The target was the ribosome maturation protein SBDS.

Target sequence: PCCSQALEVIRQLKESMEIQRAHMRLRLVLPAKEAKRLKEKLKPLLQVVESEDFDEELEMVVLVDPGCFREIDELIRCETKGRGSLEVLNLKDVEEGEEKF

Starting nanobody, numbered sequentially rather than by an antibody scheme: DVQLVESGGGSVQAGGSLRLSCAASGKTDGIFLMGWFRQAPGKEREGVAAGMTDVPRTYYADSVKGRFTVSLDNAENTVYLQMNSLKPEDTALYYCAAFVDDYDYDGGFEAYYYWGQGTQVTVSS

Here is the predicted structure of the unmutated complex.
Amino acid sequence: PCCSQALEVIRQLKESMEIQRAHMRLRLVLPAKEAKRLKEKLKPLLQVVESEDFDEELEMVVLVDPGCFREIDELIRCETKGRGSLEVLNLKDVEEGEEKF
Amino acid sequence: DVQLVESGGGSVQAGGSLRLSCAASGKTDGIFLMGWFRQAPGKEREGVAAGMTDVPRTYYADSVKGRFTVSLDNAENTVYLQMNSLKPEDTALYYCAAFVDDYDYDGGFEAYYYWGQGTQVTVSS
């Protein structure tokens, strides 16, 4: 998955630029029928699972590398035939040298 | 690097509309997602809306669905936020963000983001 590679290669010129490394905090809502299978496919794309609540649907709040955003979106959309949803909650800055959770 | 310039903020009464714009300039060829975040005093910064640059996919916070529409003009590297049916709780400093991948970096894929300085939206009751 692209997330682990992105973390290993982050050594850009940093100073004097308003560029920042961040994780995106996403809220995922996955239909119950697809939840278990989709959660397994998502696992390697997620940096941190901050919460998980299974009521009528599986709701997850996760931190992801923005570089994996497209793959996560496509996976959810395709596997749930558009019934799953994704919301961008905010960004969490990653301090240099910070490791995965 | 990328410079982002927001415009369109202002004061409006509840129920009103505003349209925000954000133009990106500089090294814009790696931008894959542009969007809007907001922060009200004493609150955490939150995502509002975003759109991909290469496919027609958009994302919205639940609190703004049906009222706000994000759109992109790829030829101008500009993202817009049409805000309708504004509520006092929409009052915040609105930030444009652009997410850039850097495939020129050896060994892999990585992504960065840039912020603008923000534009104030104030909705009076």

All structures and binding changes described here were predicted by a computational model, not measured.

## Mutant 1: L33V

L33V, in the binder's CDR1, was predicted to diminish binding. The leucine had rested against target F69, and with valine the complex could not be modelled reliably. The shorter side chain may have fallen short of the ring.

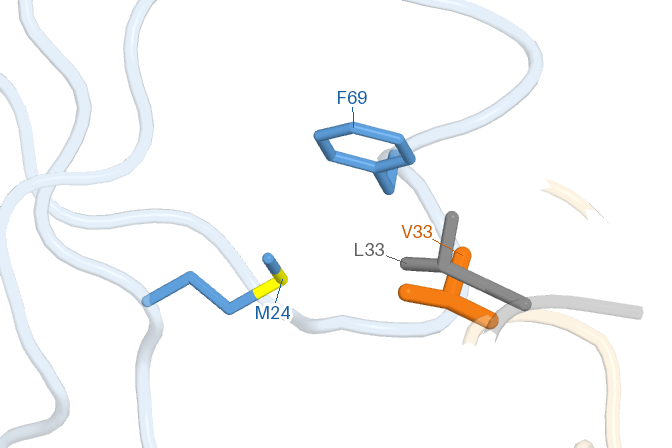
L33V beside target M24 and F69, with the old side chain in gray, the new one in orange and target residues in blue. These views use one predicted model apiece and draw its polar contacts as dashes; some don't hold up in repeat predictions, and the text doesn't count them.

## Mutant 2: L33Y

With L33Y at the same position, predicted affinity fell. No dependable pose emerged to show what became of the contact with target F69. Since both a smaller and a larger residue did worse, leucine's particular size and shape probably suited this spot.

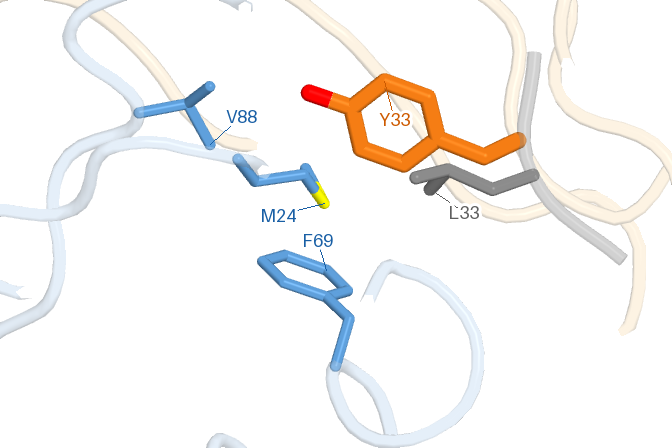
L33Y with target M24, F69 and V88.

## Mutant 3: Y59L

The CDR2 edit Y59L brought a predicted loss. Tyrosine had done two jobs, lying against target F69, D73 and L86 while hydrogen bonding to D73. Leucine offers neither a flat ring nor a hydroxyl, which may be why the mutant had no convincing placement.

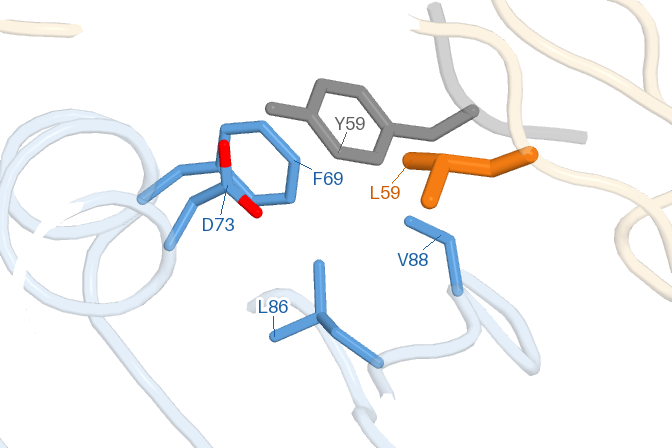
Y59L among target F69, D73, L86 and V88.

## Mutant 4: M52P

M52P, also in CDR2, was predicted to be damaging. Methionine had leaned on target F69 and R70, whereas the proline mutant's binding mode was uncertain. Proline has little reach and constrains the backbone, so it could have disturbed both the packing and the loop.

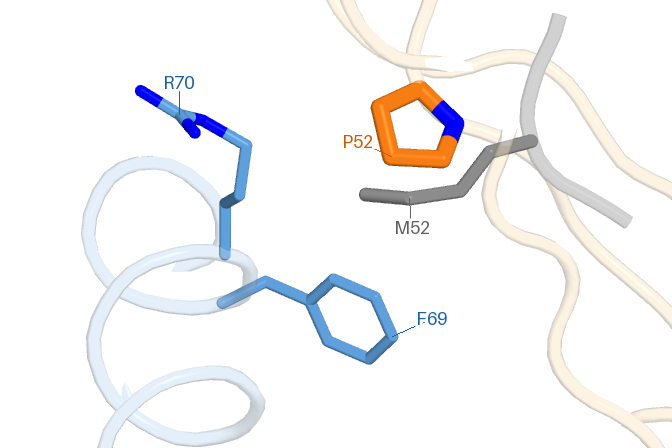
M52P next to target F69 and R70.

## Mutant 5: Y105F

Y105F, in CDR3, left predicted affinity essentially unchanged. The tyrosine had only grazed target I10, and phenylalanine made no lasting contact, so the hydroxyl apparently mattered little. The starting sequence remained the working design.

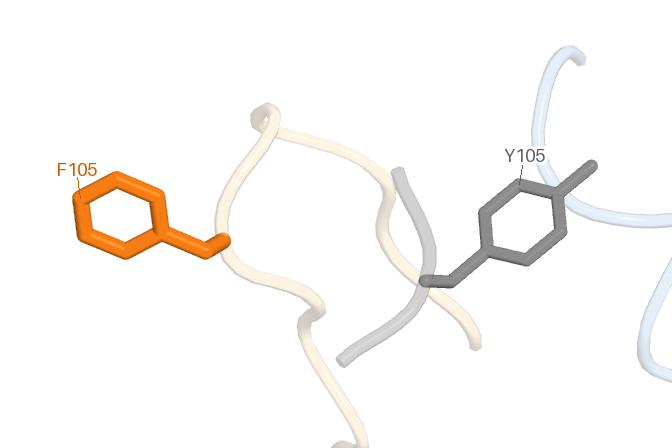
Y105F, with the old binder laid onto the new pose and no target residue near enough to draw.

## Mutant 6: V55R

V55R, in CDR2, was predicted to boost binding. Valine had no consistent partner, but the long, positive arginine reached target E74 and formed a salt bridge. The binder also shifted: its F32 met target R70, its D101 paired with that same arginine, and its M52 touched target D73. In exchange, binder D1 and Y114 left target M17 and I19, respectively, and binder Y113 lost its backbone hydrogen bond to target Q20.

The new charge pair plausibly drove the gain, though the rearranged contacts may have shared in it. V55R entered the working design.

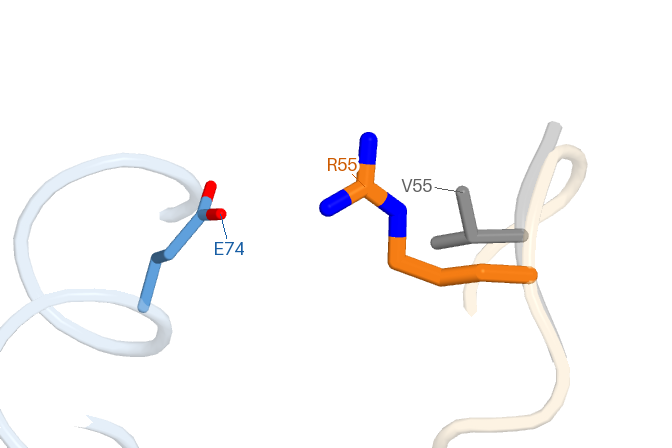
V55R and target E74.

## Mutant 7: F99L

The CDR3 edit F99L was predicted to be tolerated, without a gain, and was not kept. Leucine preserved the phenylalanine's contacts with target M24 and L91 but gave up P66. As the pose moved, binder M52 left target D73, and a salt bridge from binder E110 to target R21 broke. A smaller hydrophobic residue seemed sufficient for this nonpolar patch.

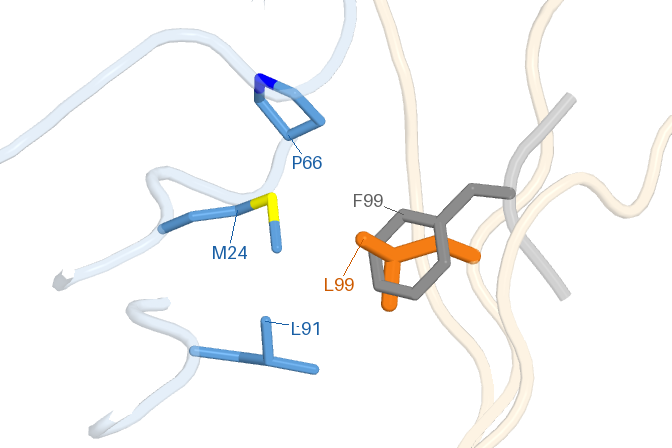
F99L with target M24, P66 and L91.

## Mutant 8: G108E

Predicted affinity held about level with G108E, in CDR3. Although the binder repositioned, neither glycine nor glutamate engaged the target consistently, so the added charge seemed to have nothing to work with. The working design kept its glycine.

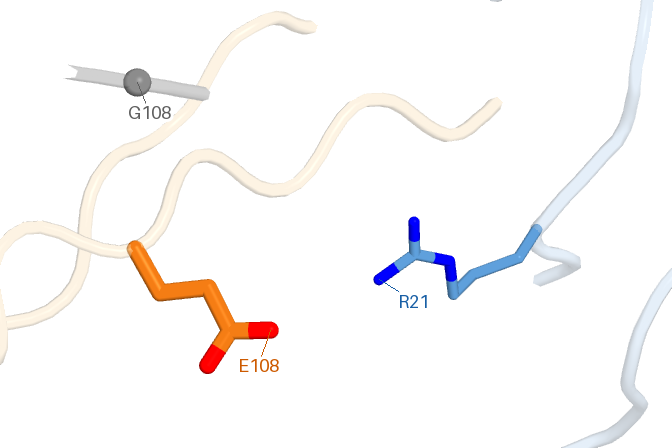
G108E and target R21, with the old binder superposed on the new pose.

## Mutant 9: Y113V

Y113V, near the end of CDR3, gave a predicted gain. Tyrosine had touched target A22 and L91 and hydrogen bonded to D93. Valine retained only L91 of these, but in a shifted pose it recovered the main-chain hydrogen bond to target Q20 that had disappeared with V55R. A compact side chain may have let the two backbones approach more comfortably. The edit was carried forward.

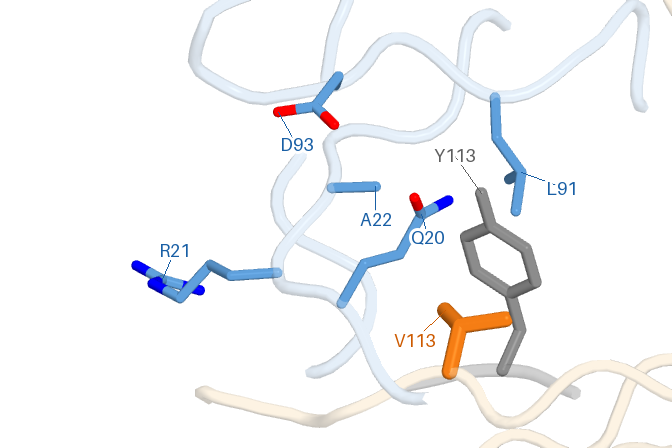
Y113V with target Q20, R21, A22, L91 and D93.

## Mutant 10: G108Y/A111F

The CDR3 pair G108Y/A111F was predicted to diminish binding sharply and was dropped. Binder position 108 still had no stable partner, and F111 sat against target P66 as alanine had. The pose moved, separating binder M52 from target D73, but that hardly explains so large a loss. Crowding at 111 or lost glycine flexibility at 108 are both possible, and neither edit can be singled out.

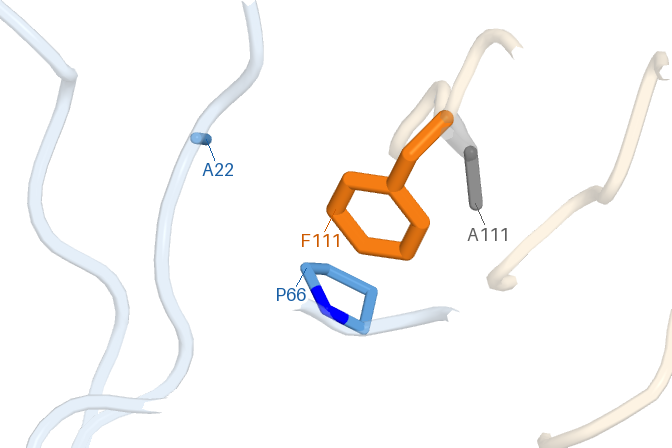
A111F by target A22 and P66, with the old binder overlaid on the new pose.

## Mutant 11: R57Y

With R57Y, in CDR2, predicted affinity fell steeply, so arginine stayed. It had formed a salt bridge with target D73 while lying against the similarly charged target R77. Tyrosine kept the R77 contact and removed the repulsion, but forfeited the bridge. Pairing with D73 therefore appeared to be worth much more than relief from a neighbouring positive charge.

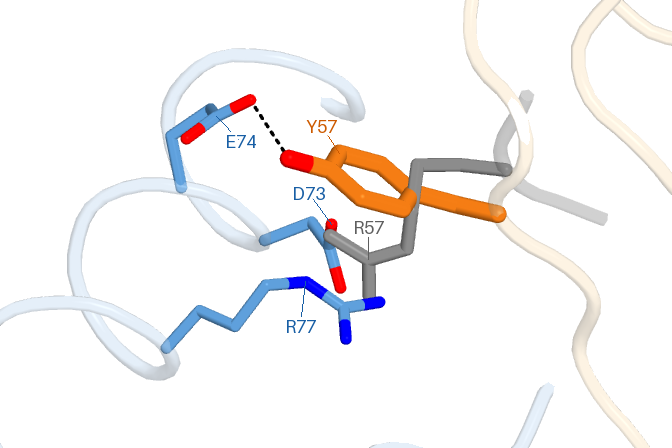
R57Y alongside target D73, E74 and R77.

## Mutant 12: F32D/Y59V

F32D/Y59V, spanning CDR1 and CDR2, produced a large predicted loss and was discarded. In the working design, F32 had lain against target R70, while Y59 covered target F69 and L86 and hydrogen bonded to D73. The mutant yielded no trustworthy complex. Removing two aromatic rings probably stripped away important packing, though each edit's share is unknown.

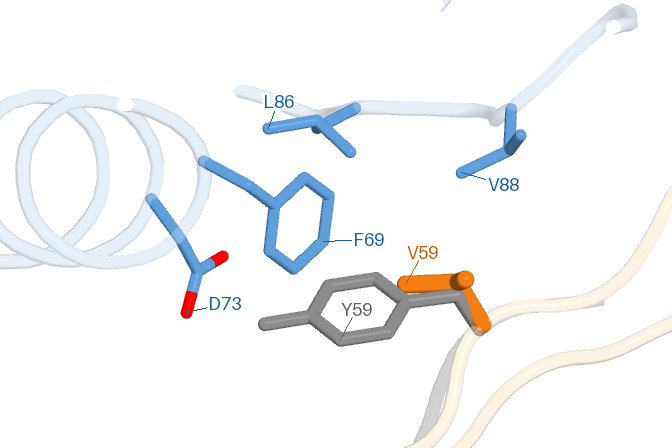
Y59V with target F69, D73, L86 and V88.

## Mutant 13: A111S

A111S, in CDR3, was predicted to be advantageous. Serine maintained alanine's contact with target P66 and added a hydrogen bond to the backbone of target G67. Elsewhere, binder framework residue W115 gained a hydrogen bond to target Q20. Backbone groups at the start of a helix often lack partners, so a small hydroxyl plausibly suited this site. The working design took on the serine.

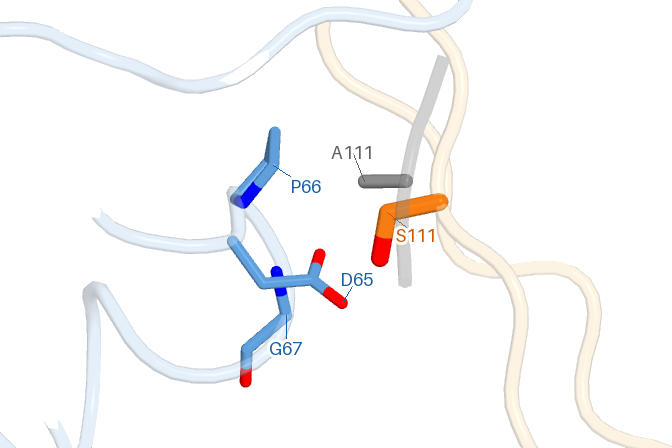
A111S near target D65, P66 and G67.

## Mutant 14: F32I

F32I, in CDR1, was predicted to be severely damaging and was not adopted. By this stage the phenylalanine touched target P66, F69 and R70, and with isoleucine the binder could not be placed with any certainty. Hydrophobicity alone seemed inadequate: a broad ring can lie across proline, aromatic and arginine side chains in a way that a short, branched residue cannot.

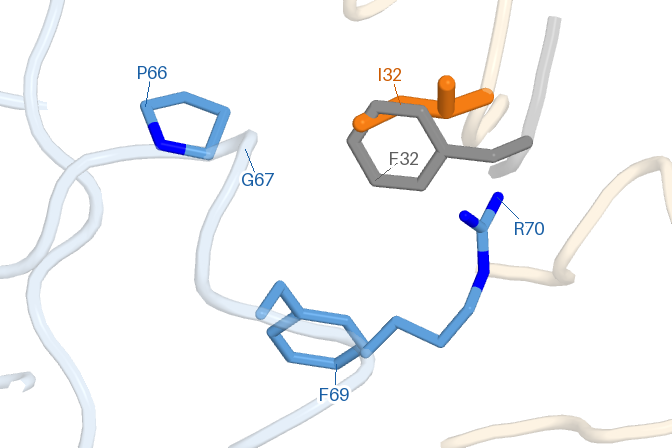
F32I with target P66, G67, F69 and R70.

## Mutant 15: M52L/D106Y

Predicted affinity rose with M52L/D106Y, in CDR2 and CDR3 respectively. Leucine held on to methionine's contacts with target F69 and R70 but not D73, while binder position 106 had no persistent contact before or after. These contacts do not explain the gain. A less flexible side chain at 52 or an indirect effect on CDR3 might have helped, but neither edit was tried alone. Both joined the working design.

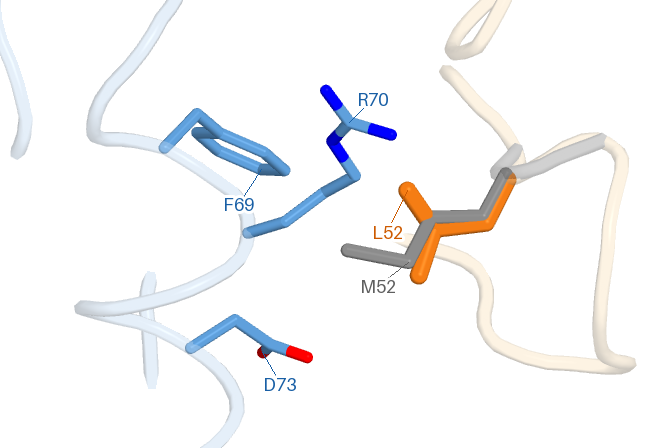
M52L beside target F69, R70 and D73.

## Mutant 16: D101Q

D101Q, in CDR3, made no appreciable difference to predicted binding. Aspartate's salt bridge to target R70 gave way to a glutamine hydrogen bond, plus a contact with target G67. Meanwhile binder D54 picked up a salt bridge to R70, which may have compensated. The working design retained D101.

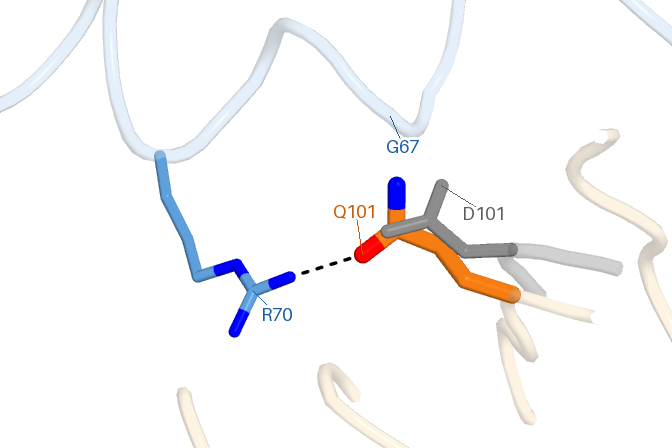
D101Q with target G67 and R70.

## Mutant 17: Y59N

Y59N, in CDR2, led to a heavy predicted loss and was set aside. Asparagine still touched target F69 and L86 and hydrogen bonded to D73, even adding a bond to the L86 backbone, but it no longer packed against D73. Contacts around target R70 also changed: binder F32 left it and touched target G67, binder D54 replaced D101 as its salt-bridge partner, and binder R55 brought a positive charge close.

Hydrogen bonding apparently could not substitute for the ring. Together with Y59L, this suggested that the site needed tyrosine's combination of aromatic surface and polar tip.

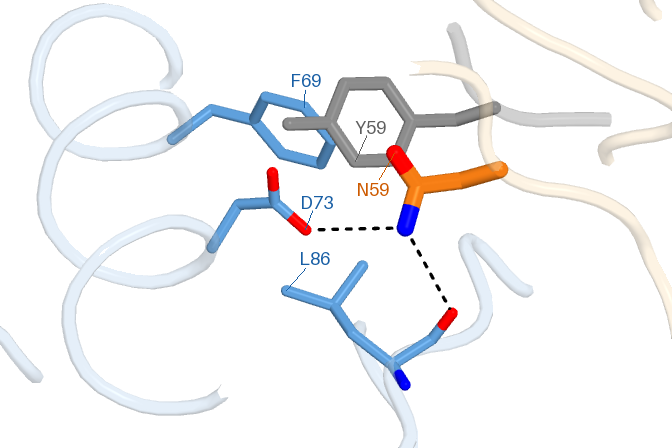
Y59N among target F69, D73 and L86.

## The resulting design

The best design overall was mutant 15, carrying M52L/V55R/D106Y/A111S/Y113V. Its interface was modelled with confidence, and it showed a large predicted gain over the starting nanobody.

Final sequence: DVQLVESGGGSVQAGGSLRLSCAASGKTDGIFLMGWFRQAPGKEREGVAAGLTDRPRTYYADSVKGRFTVSLDNAENTVYLQMNSLKPEDTALYYCAAFVDDYDYYGGFESYVYWGQGTQVTVSS

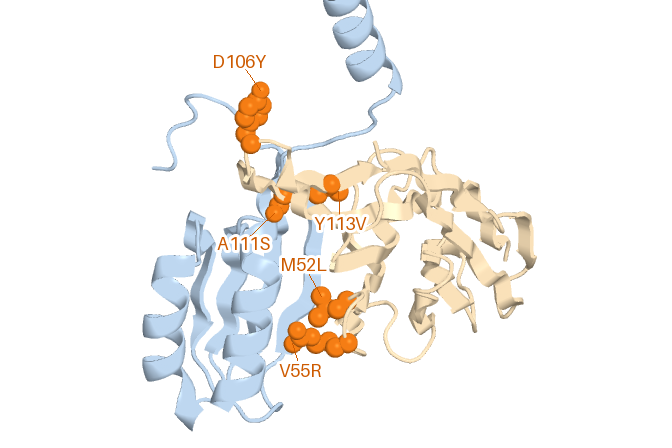
The whole final complex, with the target in pale blue, the binder in pale orange and side chains that differ from the start as orange spheres.

## What this target wants

The predictions favor close packing around target P66, F69 and R70, supplied by the binder's aromatic F32 and Y59 and leucines at 33 and 52. Along the same helix they favor complementary charges, with binder R55 meeting target E74 and binder R57 meeting target D73. Target R70 accepts either aspartate or glutamine at binder position 101.

In CDR3, the preference is for a small hydrogen-bonding residue at 111 and a compact hydrophobic one at 113, whose backbone can pair with target Q20. Either phenylalanine or leucine serves at 99. The modelled interface also uses the binder's framework, although no edit tested it: F37 and W115 touch target L91, G47 bonds to the backbone of target L89, and D62 pairs with target R27.

The predictions argue against removing the rings at binder positions 32 and 59, resizing L33, placing proline at 52, giving up the charge at 57, or adding bulk at 108 and 111 together.